# Side-chain choices in a nanobody against a PE-PPE domain protein

The target is a PE-PPE domain-containing protein from Mycolicibacterium, and the sequence here may cover just one domain. Its site consists mostly of strands and loops, with a small helical patch.

Target sequence: MVSTVLTLGGLNYGIADRVGKAMSGYASKADRVIVKYPQSASPKSIPAGVEALDLALRSALSNASGPIDVVAHSQGAEVVSEWLEQHARRPDAAPADRLRFILLGNPRRRFGGTGTRGLDGKPLRRTPDDTQYTVLDIARAYDGWCNGDGWPAEKLTMVKKARLLGGRFIDHLDYSDVNINTAQVRSRVGNTTYLVAP

Starting nanobody (VHH): EVQLVESGGGLVQPGGSLTLSCAASGFNVEVFHMAWYRQAPGKKRELVAGIYNNGKTKYMDSVKGRFTISRDNAKNSVYLQMNSLRAEDTAVYYCARGPHSNFSAKNASHWGQGTLVTVSS

Predicted structure:
Amino acid sequence: MVSTVLTLGGLNYGIADRVGKAMSGYASKADRVIVKYPQSASPKSIPAGVEALDLALRSALSNASGPIDVVAHSQGAEVVSEWLEQHARRPDAAPADRLRFILLGNPRRRFGGTGTRGLDGKPLRRTPDDTQYTVLDIARAYDGWCNGDGWPAEKLTMVKKARLLGGRFIDHLDYSDVNINTAQVRSRVGNTTYLVAP
Amino acid sequence: EVQLVESGGGLVQPGGSLTLSCAASGFNVEVFHMAWYRQAPGKKRELVAGIYNNGKTKYMDSVKGRFTISRDNAKNSVYLQMNSLRAEDTAVYYCARGPHSNFSAKNASHWGQGTLVTVSS
């Protein structure tokens, strides 16, 4: 069954469709809807993304009867995090059993990413994991934007810390080989499952 | 190579019990919604019971109180305990990796081959 898949890319510097390549092209093999928003460092970028996502979700829900995935990478996952905060508890919230959120390289990841700060150096509000929606939060093991403290403290050597920092520029940018079927479960809180992939 | 293999079907008298098993391979059952569906001759395939990845369950009205869906993450398996069976429960029962948003049969991503349950005196 081909699903409707909404996608939100990250701060992309105007160049690449990384979310379209993620998970072996999962979204590109589906009925894909690209949620367009600034994808910039501007403080207006994420709020514009929330508005765009909400409109796209309302449209997809009225146009399709099947399941809807939202696949979001990096800043796109921050947009989803804000959408969840603002919309999940509203009386008119989208049906929980119609939606699944798949977050890739999420800087606001609660499990393993608690030390991640925004580009302005400020703490990030964390993705809610107490909503009705199914959320798969997937981090590559060495993606320092989302999994910097997902390792036991006794295993977090200086070499590994350096690898995580480098992973902010390498692993974070490439989720193409992530496999949702084989990613390892690390924790579950409510409807959110925290997964790690190589 | 996602695979689902059902077992445990057979012939049973009204009022009897059966346990259906679904062994999953190639994925982690605890990450996905899983469900049992059934199809009687001349009828549409219908949801019997679903288990969400968070462990919550859902049942069609006619089986509530008689059937129980469960999951064993260590065995990567899903079960359907069927008690107080009736002739109307006769069907081929299918395990599915259920829809990630609702349990409509058309939205399931992967299916087992089915196991026949016949309730007859």

Every structure and binding outcome here is computed rather than measured. Numbering is sequential along each chain.

Initially, the binder's CDR1 lies against target T134, L136 and the stretch from I180 to R188. CDR2 meets target R188 and N191, while CDR3 reaches target P67, D69, D97, R98, R100 and N181. Each step mutates the baseline, the best design so far, and is compared with it.

## Step 1: H100K

Q: Is H100K predicted to make the binder less effective?

A: Yes, far less effective, so the start remains the baseline. In CDR3, H100 hydrogen-bonds to target D69 and rests against target P67 and R100. With lysine, the binder cannot be placed reliably. A flexible cation may substitute poorly for a compact ring beside an arginine.

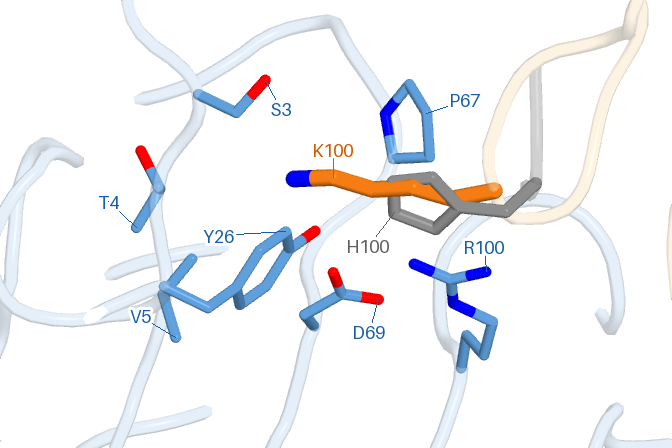
H100K near target P67, D69 and R100, with the old side chain gray, the new one orange and target residues blue. Only one of the repeated predictions is pictured each time, with dashes for its possible hydrogen bonds; only those that persist from model to model count as bonds in the text.

## Step 2: G26N and N28F

Q: If you try G26N with N28F, what outcome do you anticipate?

A: A large predicted decline, and the pair is dropped. Both CDR1 residues originally just graze target N181, and the variant has no dependable binding mode. Such light contacts do not explain the loss, though replacing glycine could disturb the loop's shape.

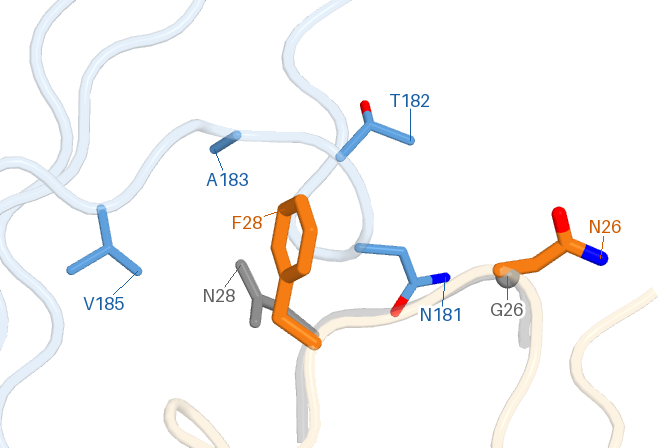
G26N and N28F laid onto the earlier pose, near target N181, T182 and A183.

## Step 3: V31Y and R97N

Q: True or false: V31Y with R97N strengthens predicted binding.

A: False; modelled binding gets far weaker, and the baseline stays. V31 in CDR1 sits against target L136, and binder R97 in CDR3 hydrogen-bonds to target N181. The variant's placement is uncertain. Tyrosine may be too bulky or asparagine too short, but their effects cannot be separated.

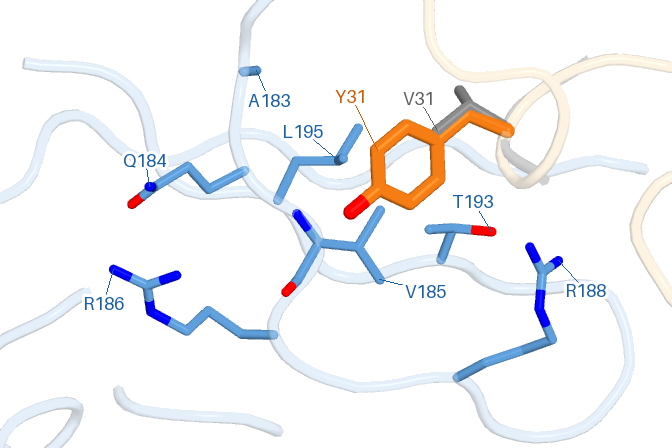
V31Y laid onto the earlier pose, near target V185, R188 and L195.

## Step 4: S101K

Q: Evaluate S101K: better binder, worse binder, or equivalent?

A: A far worse binder in the prediction, so it is set aside. S101 in CDR3 hydrogen-bonds to the backbone of target D97 and touches target R98. Lysine yields no convincing complex, perhaps because it brings positive charge near target R98 and R100.

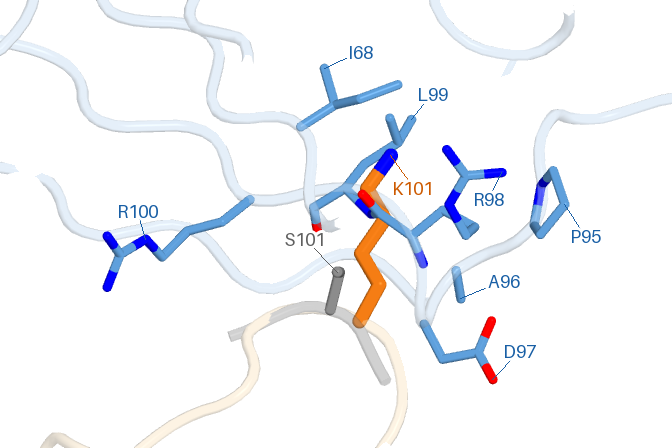
S101K laid onto the earlier pose, near target D97, R98 and R100.

## Step 5: H100V and A108Y

Q: What is the binding consequence of H100V with A108Y?

A: Greatly reduced predicted binding; neither CDR3 mutation is kept. No reliable arrangement emerges. Valine cannot reproduce histidine's hydrogen bond to target D69, a plausible cause. Binder A108 has no lasting target contact, but a large ring there could also disturb the loop.

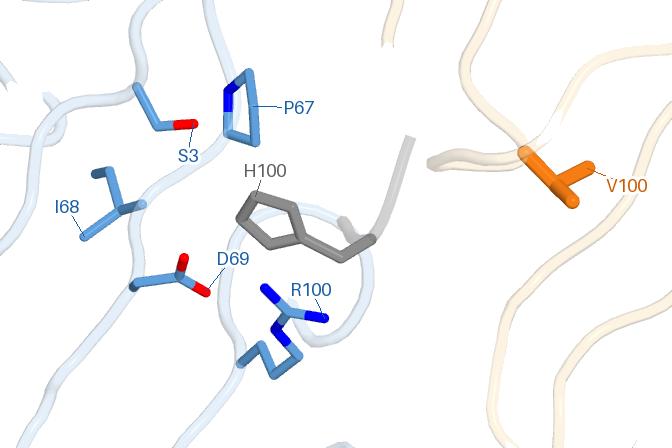
H100V laid onto the earlier pose, near target P67, D69 and R100.

## Step 6: H100Y and S101I

Q: Do H100Y and S101I make this binder stickier?

A: No, it is predicted to be less sticky, and the baseline holds. Binder Y100 lies against target S3, P67 and D69, hydrogen-bonding to S3 instead of D69. Binder I101 trades serine's hydrogen bond for contact with target A96, D97, L99 and R100, while binder V31 gains target L195. Broader contact need not mean a better fit.

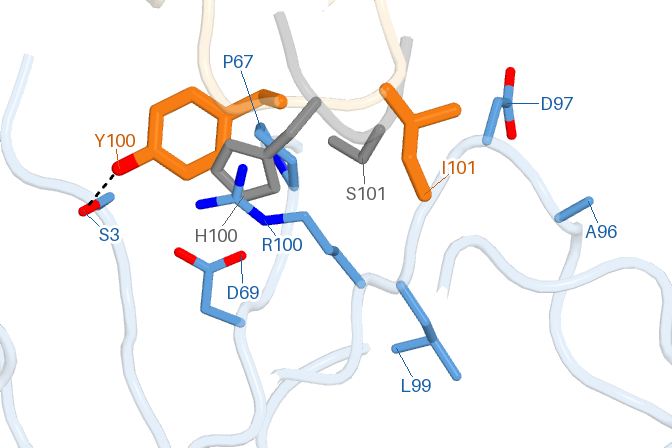
H100Y and S101I with target S3, D69, D97 and R100.

## Step 7: S101M

Q: Is S101M predicted to make the binder less effective?

A: No, more effective, and S101M enters the baseline. Methionine gives up the hydrogen bond to target D97 and leans against that residue instead, while binder V31 picks up target L195. A flexible, uncharged chain may suit this helical patch better than the similarly long but charged lysine.

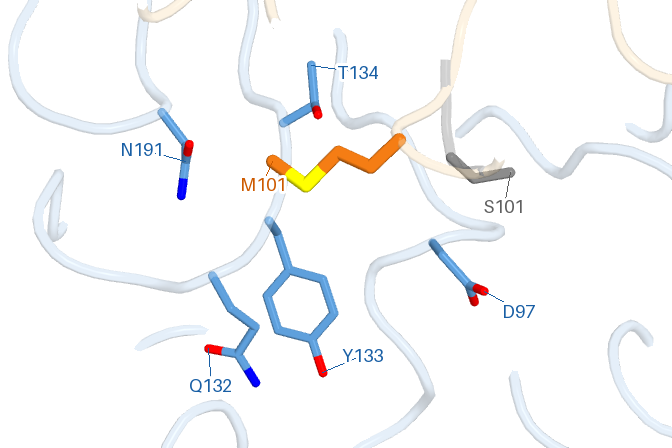
S101M near target D97, T134 and N191, with the old binder laid onto the new pose.

## Step 8: G26N and N54P

Q: What would you anticipate from G26N with N54P?

A: A steep decline in computed binding, so both are discarded. Binder G26 skims target N181, and N54 in CDR2 hydrogen-bonds to target N191. The variant finds no trustworthy placement. Proline removes the side-chain amide and restricts the backbone, but G26N also appears in step 2, so either could be responsible.

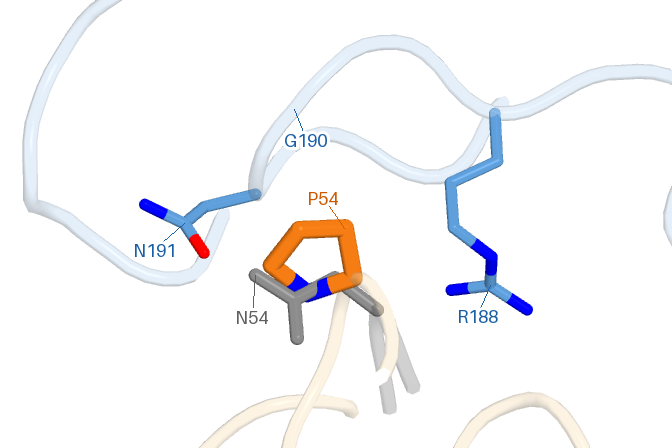
N54P laid onto the earlier pose, near target R188, G190 and N191.

## Step 9: H100Y

Q: True or false: H100Y alone strengthens predicted binding.

A: False; modelled binding gets weaker, and histidine stays. In this baseline, H100 contacts target P67, R98 and R100. Tyrosine keeps P67 and R100 and hydrogen-bonds to target S3 and D69, while binder M101 gains target A96. These contacts do not explain the decline; the larger ring may simply fit less comfortably.

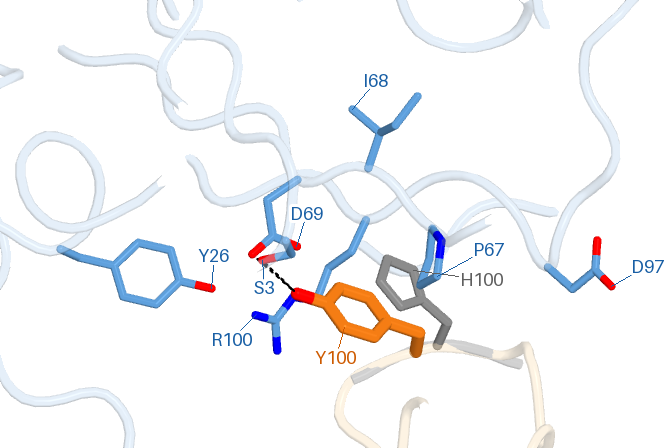
H100Y with target S3, P67, D69 and R100.

## Step 10: N107F

Q: Evaluate N107F: better, worse, or equivalent?

A: A better predicted binder, and N107F is carried forward. In CDR3, asparagine meets only target P67. Phenylalanine covers target G66 and P67, and its backbone hydrogen-bonds to that of target M1. Binder M101 also gains target A96. A flat aromatic face plausibly suits this glycine-proline loop.

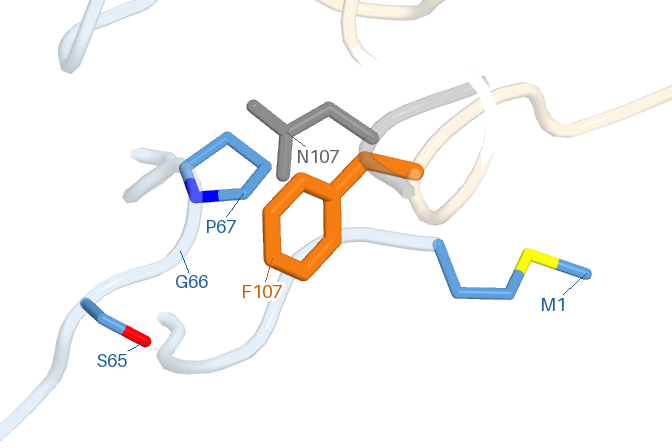
N107F with target M1, G66 and P67.

## Step 11: K56S and M101S

Q: How would you summarise the effect of K56S with M101S?

A: Essentially unaltered predicted binding, so the baseline keeps K56 and M101. Position 56 in CDR2 has no persistent target contact either way. Methionine touches target A96, D97 and N191, whereas serine retains only D97. Methionine therefore seems dispensable here, unless K56S offsets its loss.

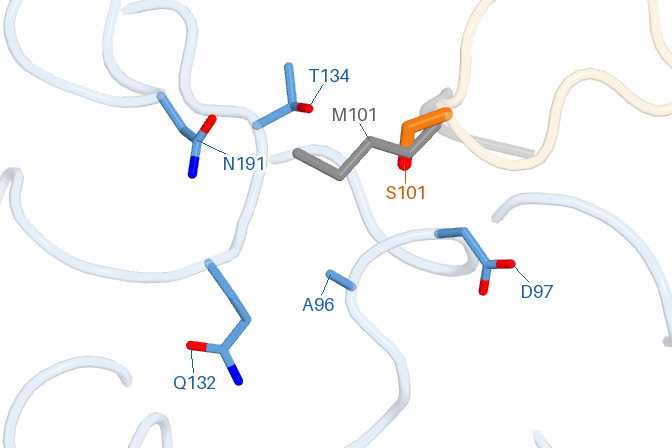
M101S with target A96, D97 and N191.

## Step 12: P99D and A105P

Q: Do P99D and A105P make the binder stickier?

A: Yes, stickier by prediction, and both CDR3 mutations join the baseline. P99 only brushes target R100, whereas D99 settles against it with a backbone hydrogen bond. Binder position 105 has no stable target contact before or after, and binder F107 gains packing against target M1. Aspartate may complement the arginine's charge and proline may steady the loop, but neither is tested alone.

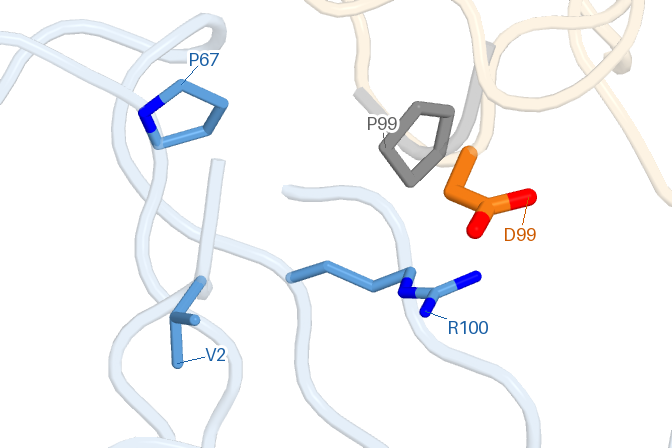
P99D with target V2, P67 and R100.

## Step 13: E30N and M101S

Q: Are E30N and M101S predicted to make the binder less effective?

A: No, about equally effective, and the baseline is unchanged. In CDR1, N30 loses glutamate's contact with target V185 but keeps the backbone hydrogen bond to target R188. Binder S101 only grazes target A96, D97 and T134, and binder F107 loses its packing against target M1. Possibly in compensation, binder D99 forms a salt bridge with target R100, and binder H100 hydrogen-bonds to the backbone of target I68.

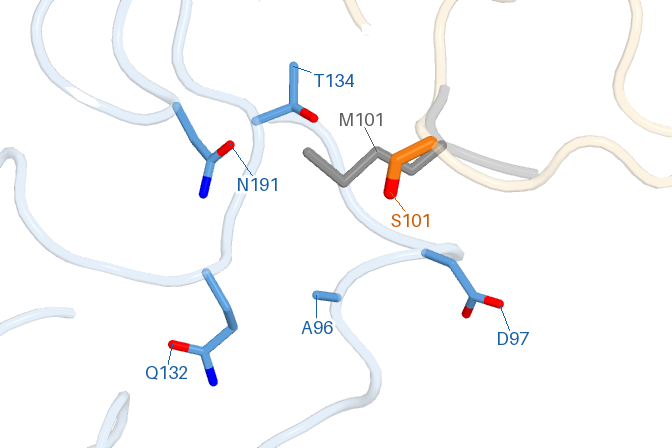
M101S with target A96, D97 and T134.

## Step 14: F32L

Q: If you try F32L, what outcome do you expect?

A: A predicted decline, so F32 stays. This CDR1 ring rests on target I180, while leucine loses that contact and only just reaches target R100. Both side chains are hydrophobic, which suggests that size or shape matters here.

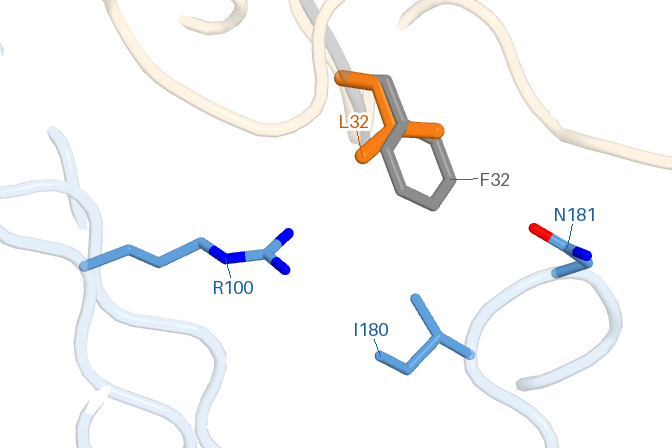
F32L with target R100, I180 and N181.

## Step 15: M101N and F107L

Q: True or false: M101N with F107L strengthens predicted binding.

A: False; computed binding gets far weaker, and neither is kept. Binder N101 makes only glancing contact around target A96 and D97, where methionine sits closely. Binder L107 keeps target P67 but loses M1 and G66. Since serine is tolerated at 101, the lost ring is a reasonable suspect, though not an isolated one.

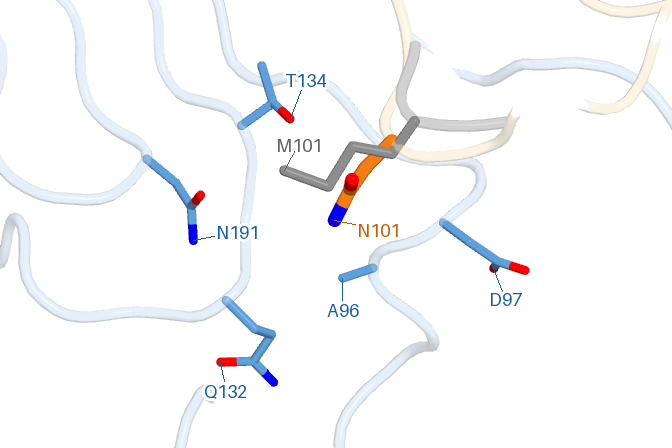
M101N with target A96, D97, Q132 and T134.

## Step 16: D99Y and F107H

Q: Evaluate D99Y with F107H: better, worse, or equivalent?

A: A far worse predicted binder, leaving the baseline in place. Binder Y99 leaves target R100 for target M1 and V2, while binder H107 retains target G66 and P67 but not M1. Binder M101 loses target A96. New contacts, including a hydrogen bond from binder N102 to target D97, apparently cannot compensate. Either mutation may contribute.

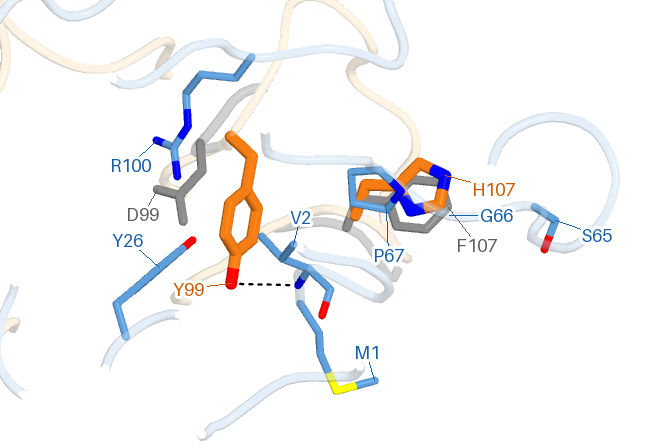
D99Y and F107H with target M1, V2, P67 and R100.

## Step 17: F27T and E30I

Q: What is the binding consequence of F27T with E30I?

A: Predicted binding is about the same, and this CDR1 pair is not adopted. T27 loosens phenylalanine's contact with target N181, which binder V2 and F32 now meet. I30 preserves both the contact with target V185 and the backbone hydrogen bond to target R188, suggesting that glutamate's charge is unnecessary. Binder D99 also gains a salt bridge to target R100.

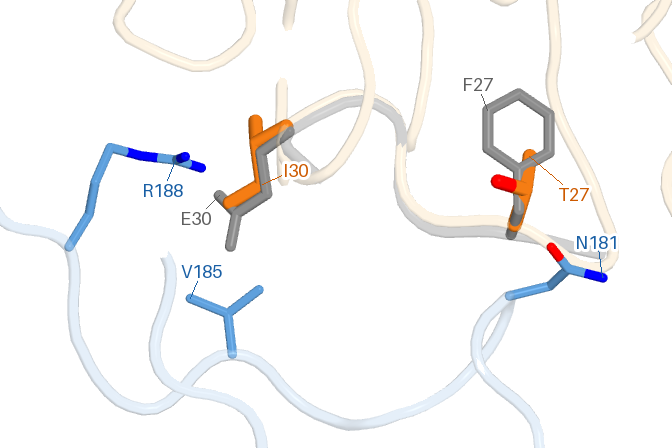
F27T and E30I with target N181, V185 and R188.

## Step 18: D99W

Q: Does D99W make this binder stickier?

A: No, far less sticky in the prediction, so D99 remains. Tryptophan lies against target R100 and I180 but loses the backbone hydrogen bond. Binder H100 gains contacts, while binder M101 and F107 lose their packing against target A96 and M1, respectively. Lost charge, or bulk that shifts CDR3, could explain the result.

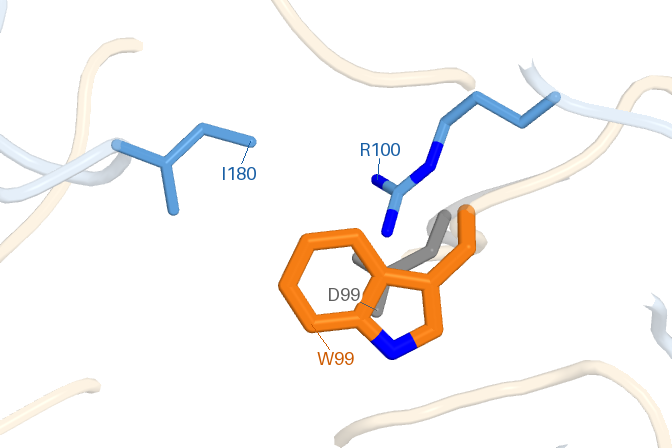
D99W with target R100 and I180.

## The final design: P99D, S101M, A105P and N107F

The best design is the baseline set in step 12. Its predicted binding is far better than the start's, and its interface is modelled with confidence.

Final sequence: EVQLVESGGGLVQPGGSLTLSCAASGFNVEVFHMAWYRQAPGKKRELVAGIYNNGKTKYMDSVKGRFTISRDNAKNSVYLQMNSLRAEDTAVYYCARGDHMNFSPKFASHWGQGTLVTVSS

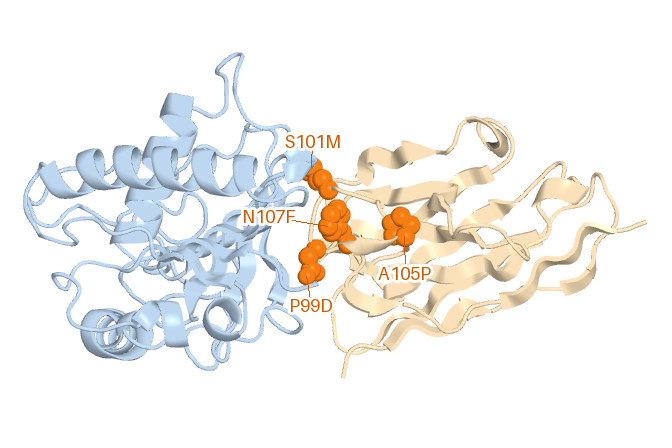
The whole final complex, with the target pale blue, the binder pale orange and the side chains that differ from the start as orange spheres.

## What this target wants

The predictions favor a CDR3 fitted around target P67, D69 and R100. Histidine is preferred at binder position 100, where lysine and tyrosine each do worse. At binder 99, they favor a small acidic residue beside target R100, tested together with proline at 105. At binder 107, they favor phenylalanine against target M1, G66 and P67. Binder 101 suits methionine near target A96 and D97, although later variants with serine do about as well.

In CDR1, the predictions favor F32 over leucine against target I180, while positions 27 and 30 appear more tolerant. The favored design also keeps binder V31 against target L136 and L195, with hydrogen bonds from binder H33, N53, N54 and R97 to target T134, R188, N191 and N181, respectively; none of these positions is tested alone.

The predictions argue against lysine at binder 100 or 101 and bulky aromatics at 99. With less certainty, because the mutations come in pairs, they also disfavor replacing binder G26 or F107, enlarging V31, and putting proline at 54.